# Shaping a minibinder for a Pseudoalteromonas DUF3135 protein

The helical site on the DUF3135 domain-containing protein from Pseudoalteromonas posed a mixed chemical problem. Leucines and aromatic rings lay close to acidic and basic side chains, so a binder had to cover greasy surface while leaving the nearby charges with either water or a suitable partner.

Target sequence: MLVADYIETALNVAKKFELLRNPLLQELYLRRTHHEIMNKMCDPLIHNAIRKQCLEQLYKPLLALKRFYKVHNNTAQFLILEREARILSHEFNPF

Starting minibinder, 88 residues: SPDYPKFNFEELDAALSELMRKLRALMKKVGPRDRDALGRLVDYAQNLQAKLRKDPSSPELLQEARNFLPAAFEFKAAVAEDWRRANQ

Structure prediction before any mutation:
């Protein structure tokens, strides 16, 4: 399974809700995608090749969340997620 | 699979009640992050149902419910599947 394919599929679902003007479902799908990738990156039981893919692809849901929270005037929520991602990607670097 | 685009008010109202029942049951099992997300979904569904009950023939509210229900059930299913895998 390619992490990039999972992310693309999930971001397409979130885009659907953007077009339907349902920001709650858009936010929930974006956040779920981000946290799934973070959880896999930080899980030592996951094969190292998958953890590396998660680290490499993490920027994709983060950028989508950045745009979402900017549009909805909630940059504080994005900064919390970005800080968590930076700390954990450094601590759980699979390299 | 339900044909939500053809659901009338009574069918949409019943589906919203069923969704909320299943969301609340799942909330009792999952961790805090998922519980928060599911709770927000319950609040949205409850508000939509209340609006629809006050204006059952609103084309906008009927369409909103028809769009919301399949996606909300899909989100619930994804959360439930992750919980099952984590507990096996």

All structures and binding outcomes described here were computed, and none was measured.

The starting binder faced the target with its second and third helices. Each variant was built on the best design so far, called the parent, and compared with it. Edits always refer to binder positions.

## 1. R33K

R33K, in helix 2, underperformed the parent in silico. Binder Arg33 had rested against target His35, whereas the lysine found no lasting partner. Both side chains are positive, so charge alone was apparently insufficient. Arginine's flat guanidinium group may have suited the histidine ring better than lysine's small, mobile tip. The parent was kept.

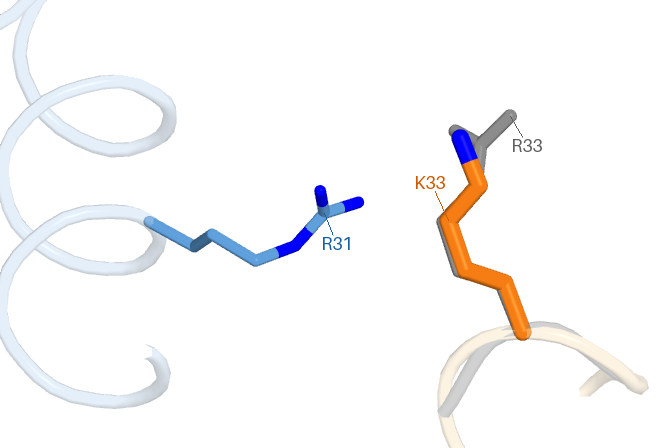
R33K near target Arg31, with the old binder laid onto the new pose; in the close-ups the old side chain is gray, the new one orange and target residues blue. Here and below, any dashes link polar atoms that lie close in one sampled model; the discussion ignores those that don't recur across predictions.

## 2. R40M/F68L

The pair R40M/F68L was predicted to be severely damaging. In the parent, Arg40 on helix 2 lay against target Leu24 and formed a salt bridge with target Glu27, while Phe68 on helix 3 covered target Leu25.

The variant could not be placed reliably on the target, so its contacts were unknown. Methionine can mimic arginine's greasy stem but not its charge, and leucine offers less surface than phenylalanine. Either loss could have mattered, and neither edit was retained.

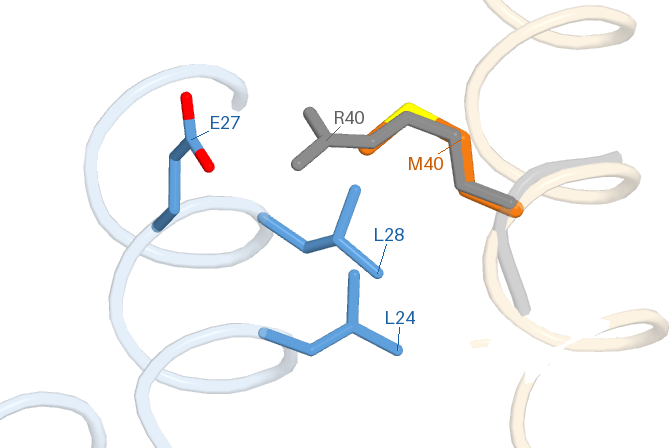
R40M with target Leu24, Glu27 and Leu28.

## 3. R40V/D82E

R40V/D82E underperformed by a wide margin in silico and was dropped. The edits altered salt bridges on separate helices: binder Arg40 to target Glu27, and binder Asp82, on helix 3, to target Arg32. No trustworthy arrangement of the complex emerged. Glutamate preserves aspartate's charge, whereas valine is short, neutral and less comfortable in a helix than arginine. That made R40V the likelier cause, although this pair could not establish it.

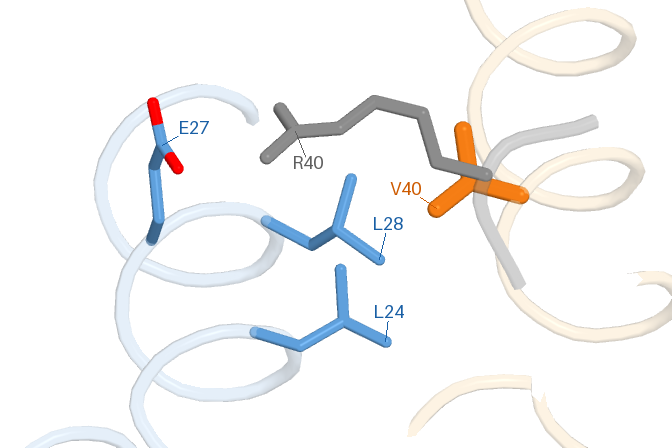
R40V beside target Leu24, Glu27 and Leu28.

## 4. A37E/R40E

Combining A37E/R40E on helix 2 was predicted to do heavy damage. Binder Ala37 had only grazed target Leu28, one helical turn from where Arg40 met target Leu24 and Glu27. The variant had no dependable pose, but placing acids near target Glu27 plausibly turned attraction into repulsion.

The parent stayed. Every replacement of Arg40 had fared badly, though always alongside another edit.

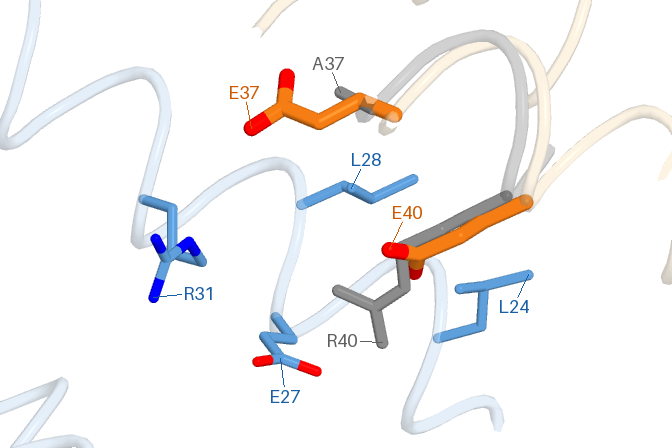
R40E and A37E with target Leu24, Glu27, Leu28 and Arg31.

## 5. E74G

E74G, in helix 3, outperformed the parent in silico. Binder Glu74 had made only glancing contact with target Tyr29, and glycine did the same. The gains appeared at neighboring binder residues: Ala71 now reached target Leu25, and Phe75 gained a backbone hydrogen bond with target Tyr29.

Glycine usually costs a helix some stability, but removing the glutamate may have let this stretch settle closer to the target. An edit can thus matter through its neighbors. E74G was carried forward.

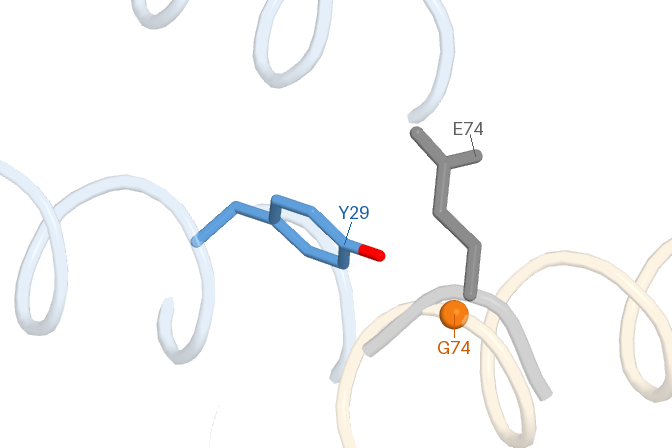
E74G next to target Tyr29.

## 6. F75D/A78I

F75D/A78I was predicted to be highly damaging. Binder Phe75 had nestled among target Leu28, Tyr29 and Arg32, while Ala78, a turn further along helix 3, brushed the same arginine. The modelling gave no convincing complex for the variant. Aspartate would put a charge where an aromatic ring had covered largely nonpolar surface, and the branched isoleucine might crowd target Arg32. Both edits were discarded.

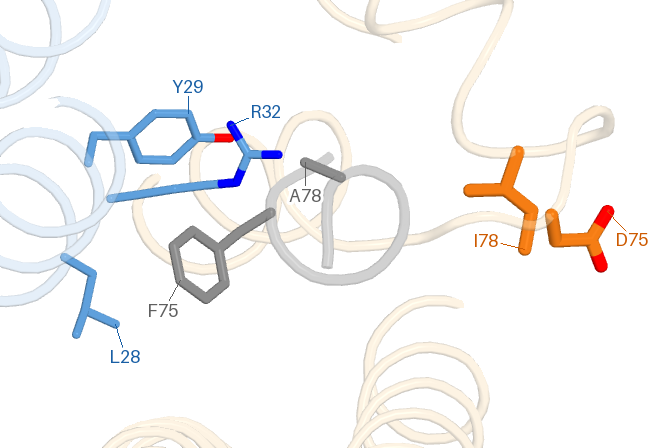
F75D and A78I with target Leu28, Tyr29 and Arg32, the variant laid onto the earlier design's pose.

## 7. F68L/A71L

With F68L/A71L, the design greatly underperformed its parent in silico. Binder Leu68 still met target Leu25, as the phenylalanine had. Binder Leu71 kept alanine's contact with target Phe17 but lost both the packing against target Leu25 and the backbone hydrogen bond with target Tyr29. Elsewhere, binder Leu41 left target Leu28, and Phe75 lost its own backbone bond to the tyrosine.

These losses suggested that extra bulk at position 71 propped helix 3 away from the target, though F68L may have contributed. The parent was unchanged.

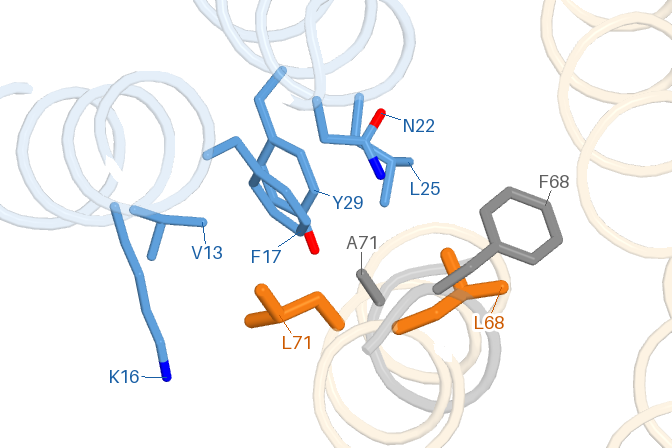
A71L and F68L with target Val13, Lys16, Phe17, Asn22, Leu25 and Tyr29.

## 8. K6N/A78G

K6N/A78G was predicted to be advantageous. Binder position 6 lay in a loop and had no persistent target contact as either lysine or asparagine. On helix 3, Ala78 had only skimmed target Arg32, whereas Gly78 formed a backbone hydrogen bond with it.

Easier access to the backbone offered a reasonable explanation, but an indirect effect of the loop edit could not be excluded. Both edits joined E74G in the new parent.

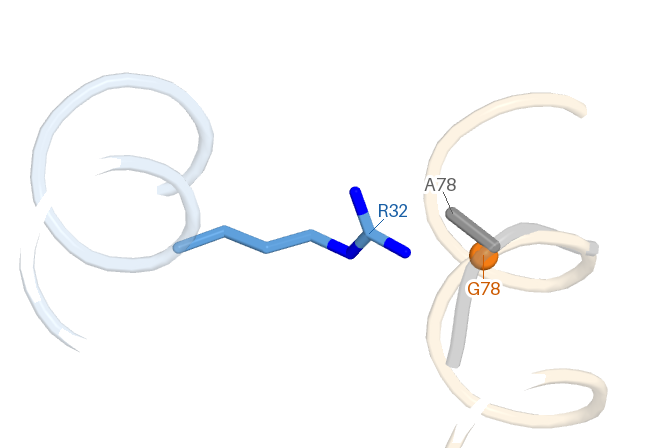
A78G beside target Arg32.

## 9. F68N/D82Q

In silico, F68N/D82Q underperformed severely and was set aside. Binder Asn68 gave up phenylalanine's contact with target Leu25, and Gln82 lost aspartate's salt bridge with target Arg32. Neither found another stable partner. The binder also shifted on the target, and its Ala71 parted from target Leu25.

A neutral amide is a poor substitute for either a hydrophobic ring or a negative charge, so the pair probably loosened helix 3 at both ends of its contact surface.

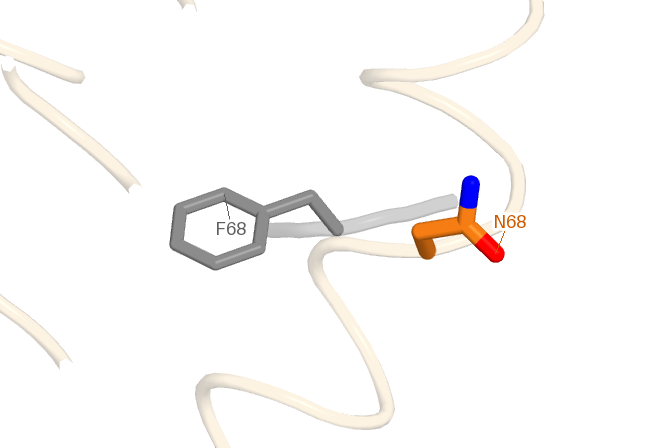
F68N, with the old binder laid onto the new pose and no target residue close enough to be drawn.

## 10. F75Q/G78Y

The prediction for F75Q/G78Y was strongly damaging, and the parent remained. Binder Phe75 had covered target Leu28, Tyr29 and Arg32, and the Gly78 backbone had bonded to that arginine. With no credible pose for the variant, only a chemical inference was possible. As in variant 6, the edits made position 75 polar while enlarging position 78, which may have removed useful packing and added an obstruction.

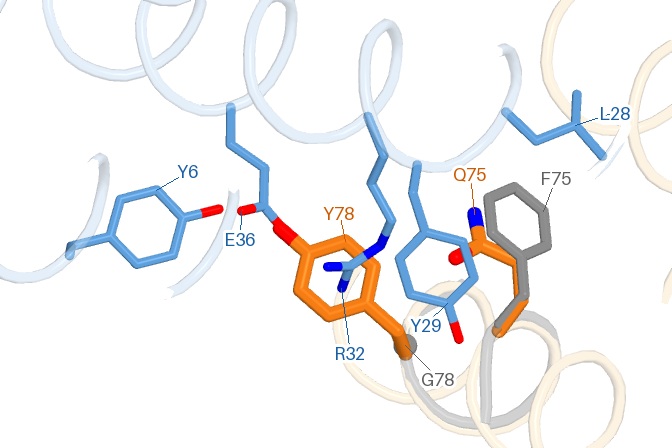
F75Q and G78Y with target Tyr6, Leu28, Tyr29, Arg32 and Glu36, the variant laid onto the earlier design's pose.

## 11. Y44H/F75Y

Y44H/F75Y substantially underperformed the parent in silico. On helix 2, His44 stayed against target Leu24 but lacked the hydrogen bond that Tyr44 had made with Asn22 in a target loop. Binder Tyr75 preserved phenylalanine's contacts, and binder Leu41 gained one with target Leu25.

Histidine may have been too short to reach the asparagine, or the added hydroxyl at position 75 may have been costly to bury. The modest contact changes did not fully explain so large a drop. Neither edit was kept.

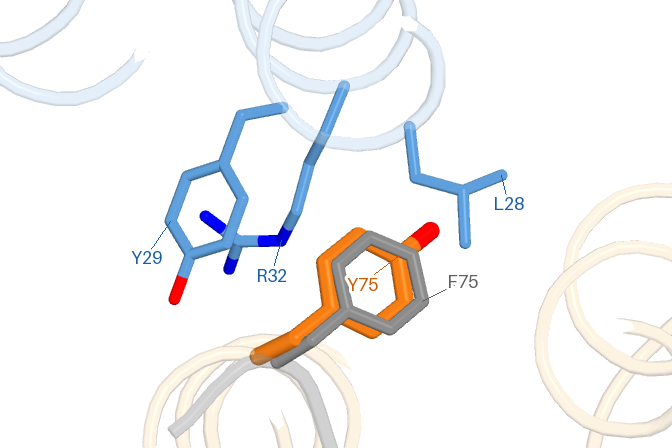
F75Y among target Leu28, Tyr29 and Arg32.

## 12. L41M/F75W

L41M/F75W was predicted to be very damaging and was not adopted. On helix 2, Met41 lay against target Leu25 instead of leucine's partner, target Leu28. Binder Trp75 retained phenylalanine's contacts and added a hydrogen bond to the backbone of target Leu28. Binder Tyr44 gained packing against target Asn22, while binder Ala71 lost touch with target Leu25.

The contacts gave no clear reason for the size of the loss, although the larger ring or the flexible methionine may have disturbed the fit. An added hydrogen bond did not guarantee a better design.

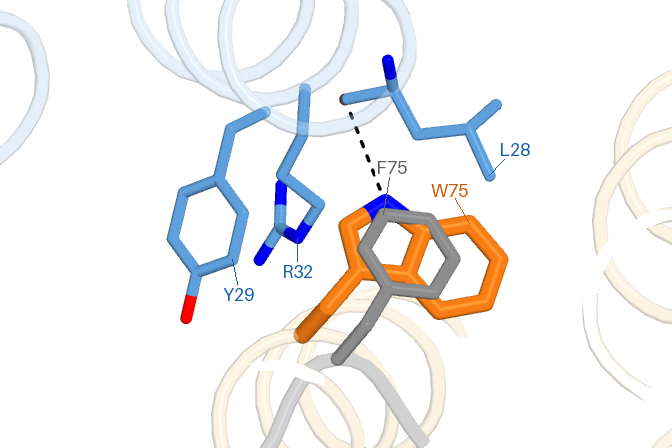
F75W among target Leu28, Tyr29 and Arg32.

## 13. R33E

The charge reversal R33E underperformed in silico. In this parent, binder Arg33 leaned on target His35, hydrogen-bonded to it and formed a salt bridge with target Glu84. Glutamate kept the histidine interactions and paired with target Arg31 instead.

Trading one salt bridge for another did not obviously account for the decline. Together with R33K, however, it suggested a preference for arginine's particular reach and shape. Arg33 stayed.

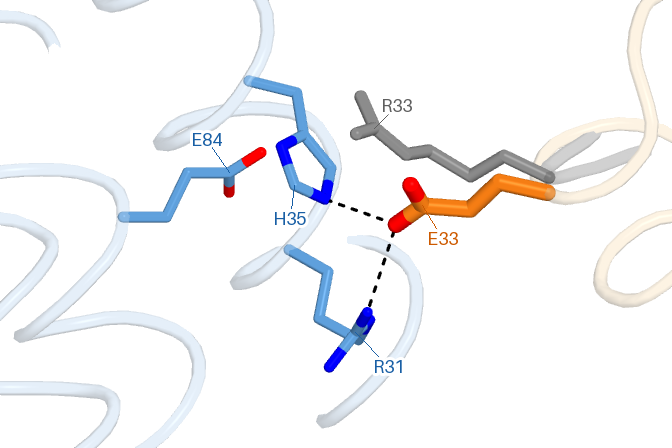
R33E with target Arg31, His35 and Glu84.

## 14. A71G/G78A

A71G/G78A outperformed the parent by a large margin in silico. Binder Gly71 surrendered alanine's packing against target Phe17 and Leu25 but kept the backbone hydrogen bond with target Tyr29. The restored binder Ala78 rested against target Arg32 in place of glycine's backbone bond.

The contacts alone did not explain the gain. Helix 3 may have seated better without a side chain at position 71, which would fit the poor result of the variant containing A71L. Neither edit was tested alone, so the credit belonged to the pair, and both were carried forward.

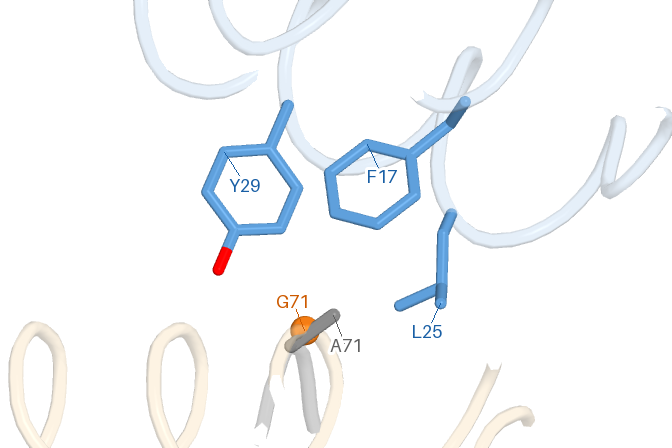
A71G with target Phe17, Leu25 and Tyr29.

## 15. Q46E/G74P

Q46E/G74P was predicted to be deeply damaging. Binder position 46, on helix 2, had no consistent target contact before or after, and Pro74 touched target Tyr29 as lightly as glycine had. Yet the binder moved, and its Tyr44 lost the hydrogen bond with target Asn22.

Proline lacks the backbone hydrogen that a helix needs for its internal bonding, so distortion of helix 3 was a likely cause. The added charge at position 46 could also have played a part. The parent was retained.

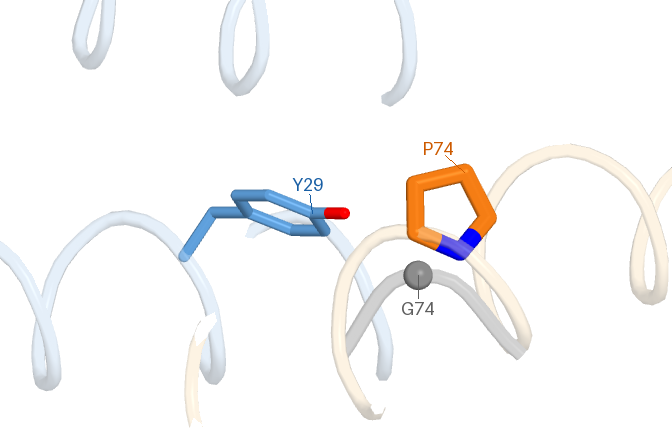
G74P next to target Tyr29.

## 16. D82E

D82E was predicted to be tolerated, ranking about level with the parent. Like aspartate, binder Glu82 formed a salt bridge with target Arg32 while sitting near the like charge of target Glu36. The extra length apparently mattered little, which supported the suspicion that R40V had driven the loss in variant 3, albeit in a different parent. Asp82 remained.

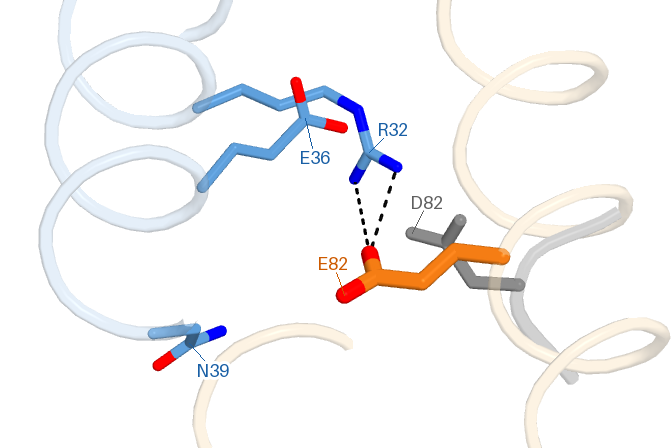
D82E with target Arg32, Glu36 and Asn39.

## The resulting design

The best design was variant 14, which differed from the start by K6N/A71G/E74G, position 78 having returned to alanine. It far outperformed the starting binder in silico, and its interface was predicted with confidence.

Final sequence: SPDYPNFNFEELDAALSELMRKLRALMKKVGPRDRDALGRLVDYAQNLQAKLRKDPSSPELLQEARNFLPGAFGFKAAVAEDWRRANQ

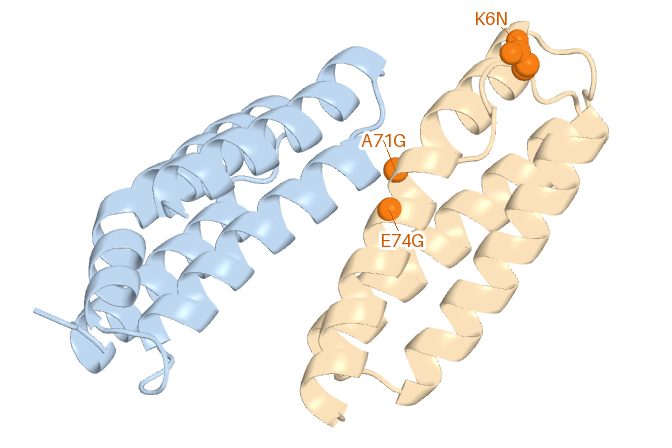
The whole final complex, with the target pale blue, the binder pale orange and the side chains that differ from the start shown as orange spheres.

## What this target wants from a binder

The predictions favored a hydrophobic center built around binder Phe75, set against target Leu28, Tyr29 and Arg32. Around it, binder Leu41 met target Leu28, Phe68 covered target Leu25, and Tyr44 combined packing on target Leu24 with a hydrogen bond to target Asn22. Binder Asn67 also touched target Leu20 but was never varied.

Along helix 3, they favored small residues around Phe75: glycine at 71 and 74, and alanine or glycine at 78. These probably let the backbone approach target Tyr29. At the edges, the preferred binder residues were Arg33 by target His35, Arg40 opposite target Glu27, and either acid at 82 opposite target Arg32.

The predictions disfavored replacing either binder arginine, adding bulk at 71 or 78, placing proline at 74, neutralizing position 82, or exchanging the central hydrophobic residues, even for similar ones. Most of these warnings came from paired edits, so they apply more firmly to the combinations than to any single position.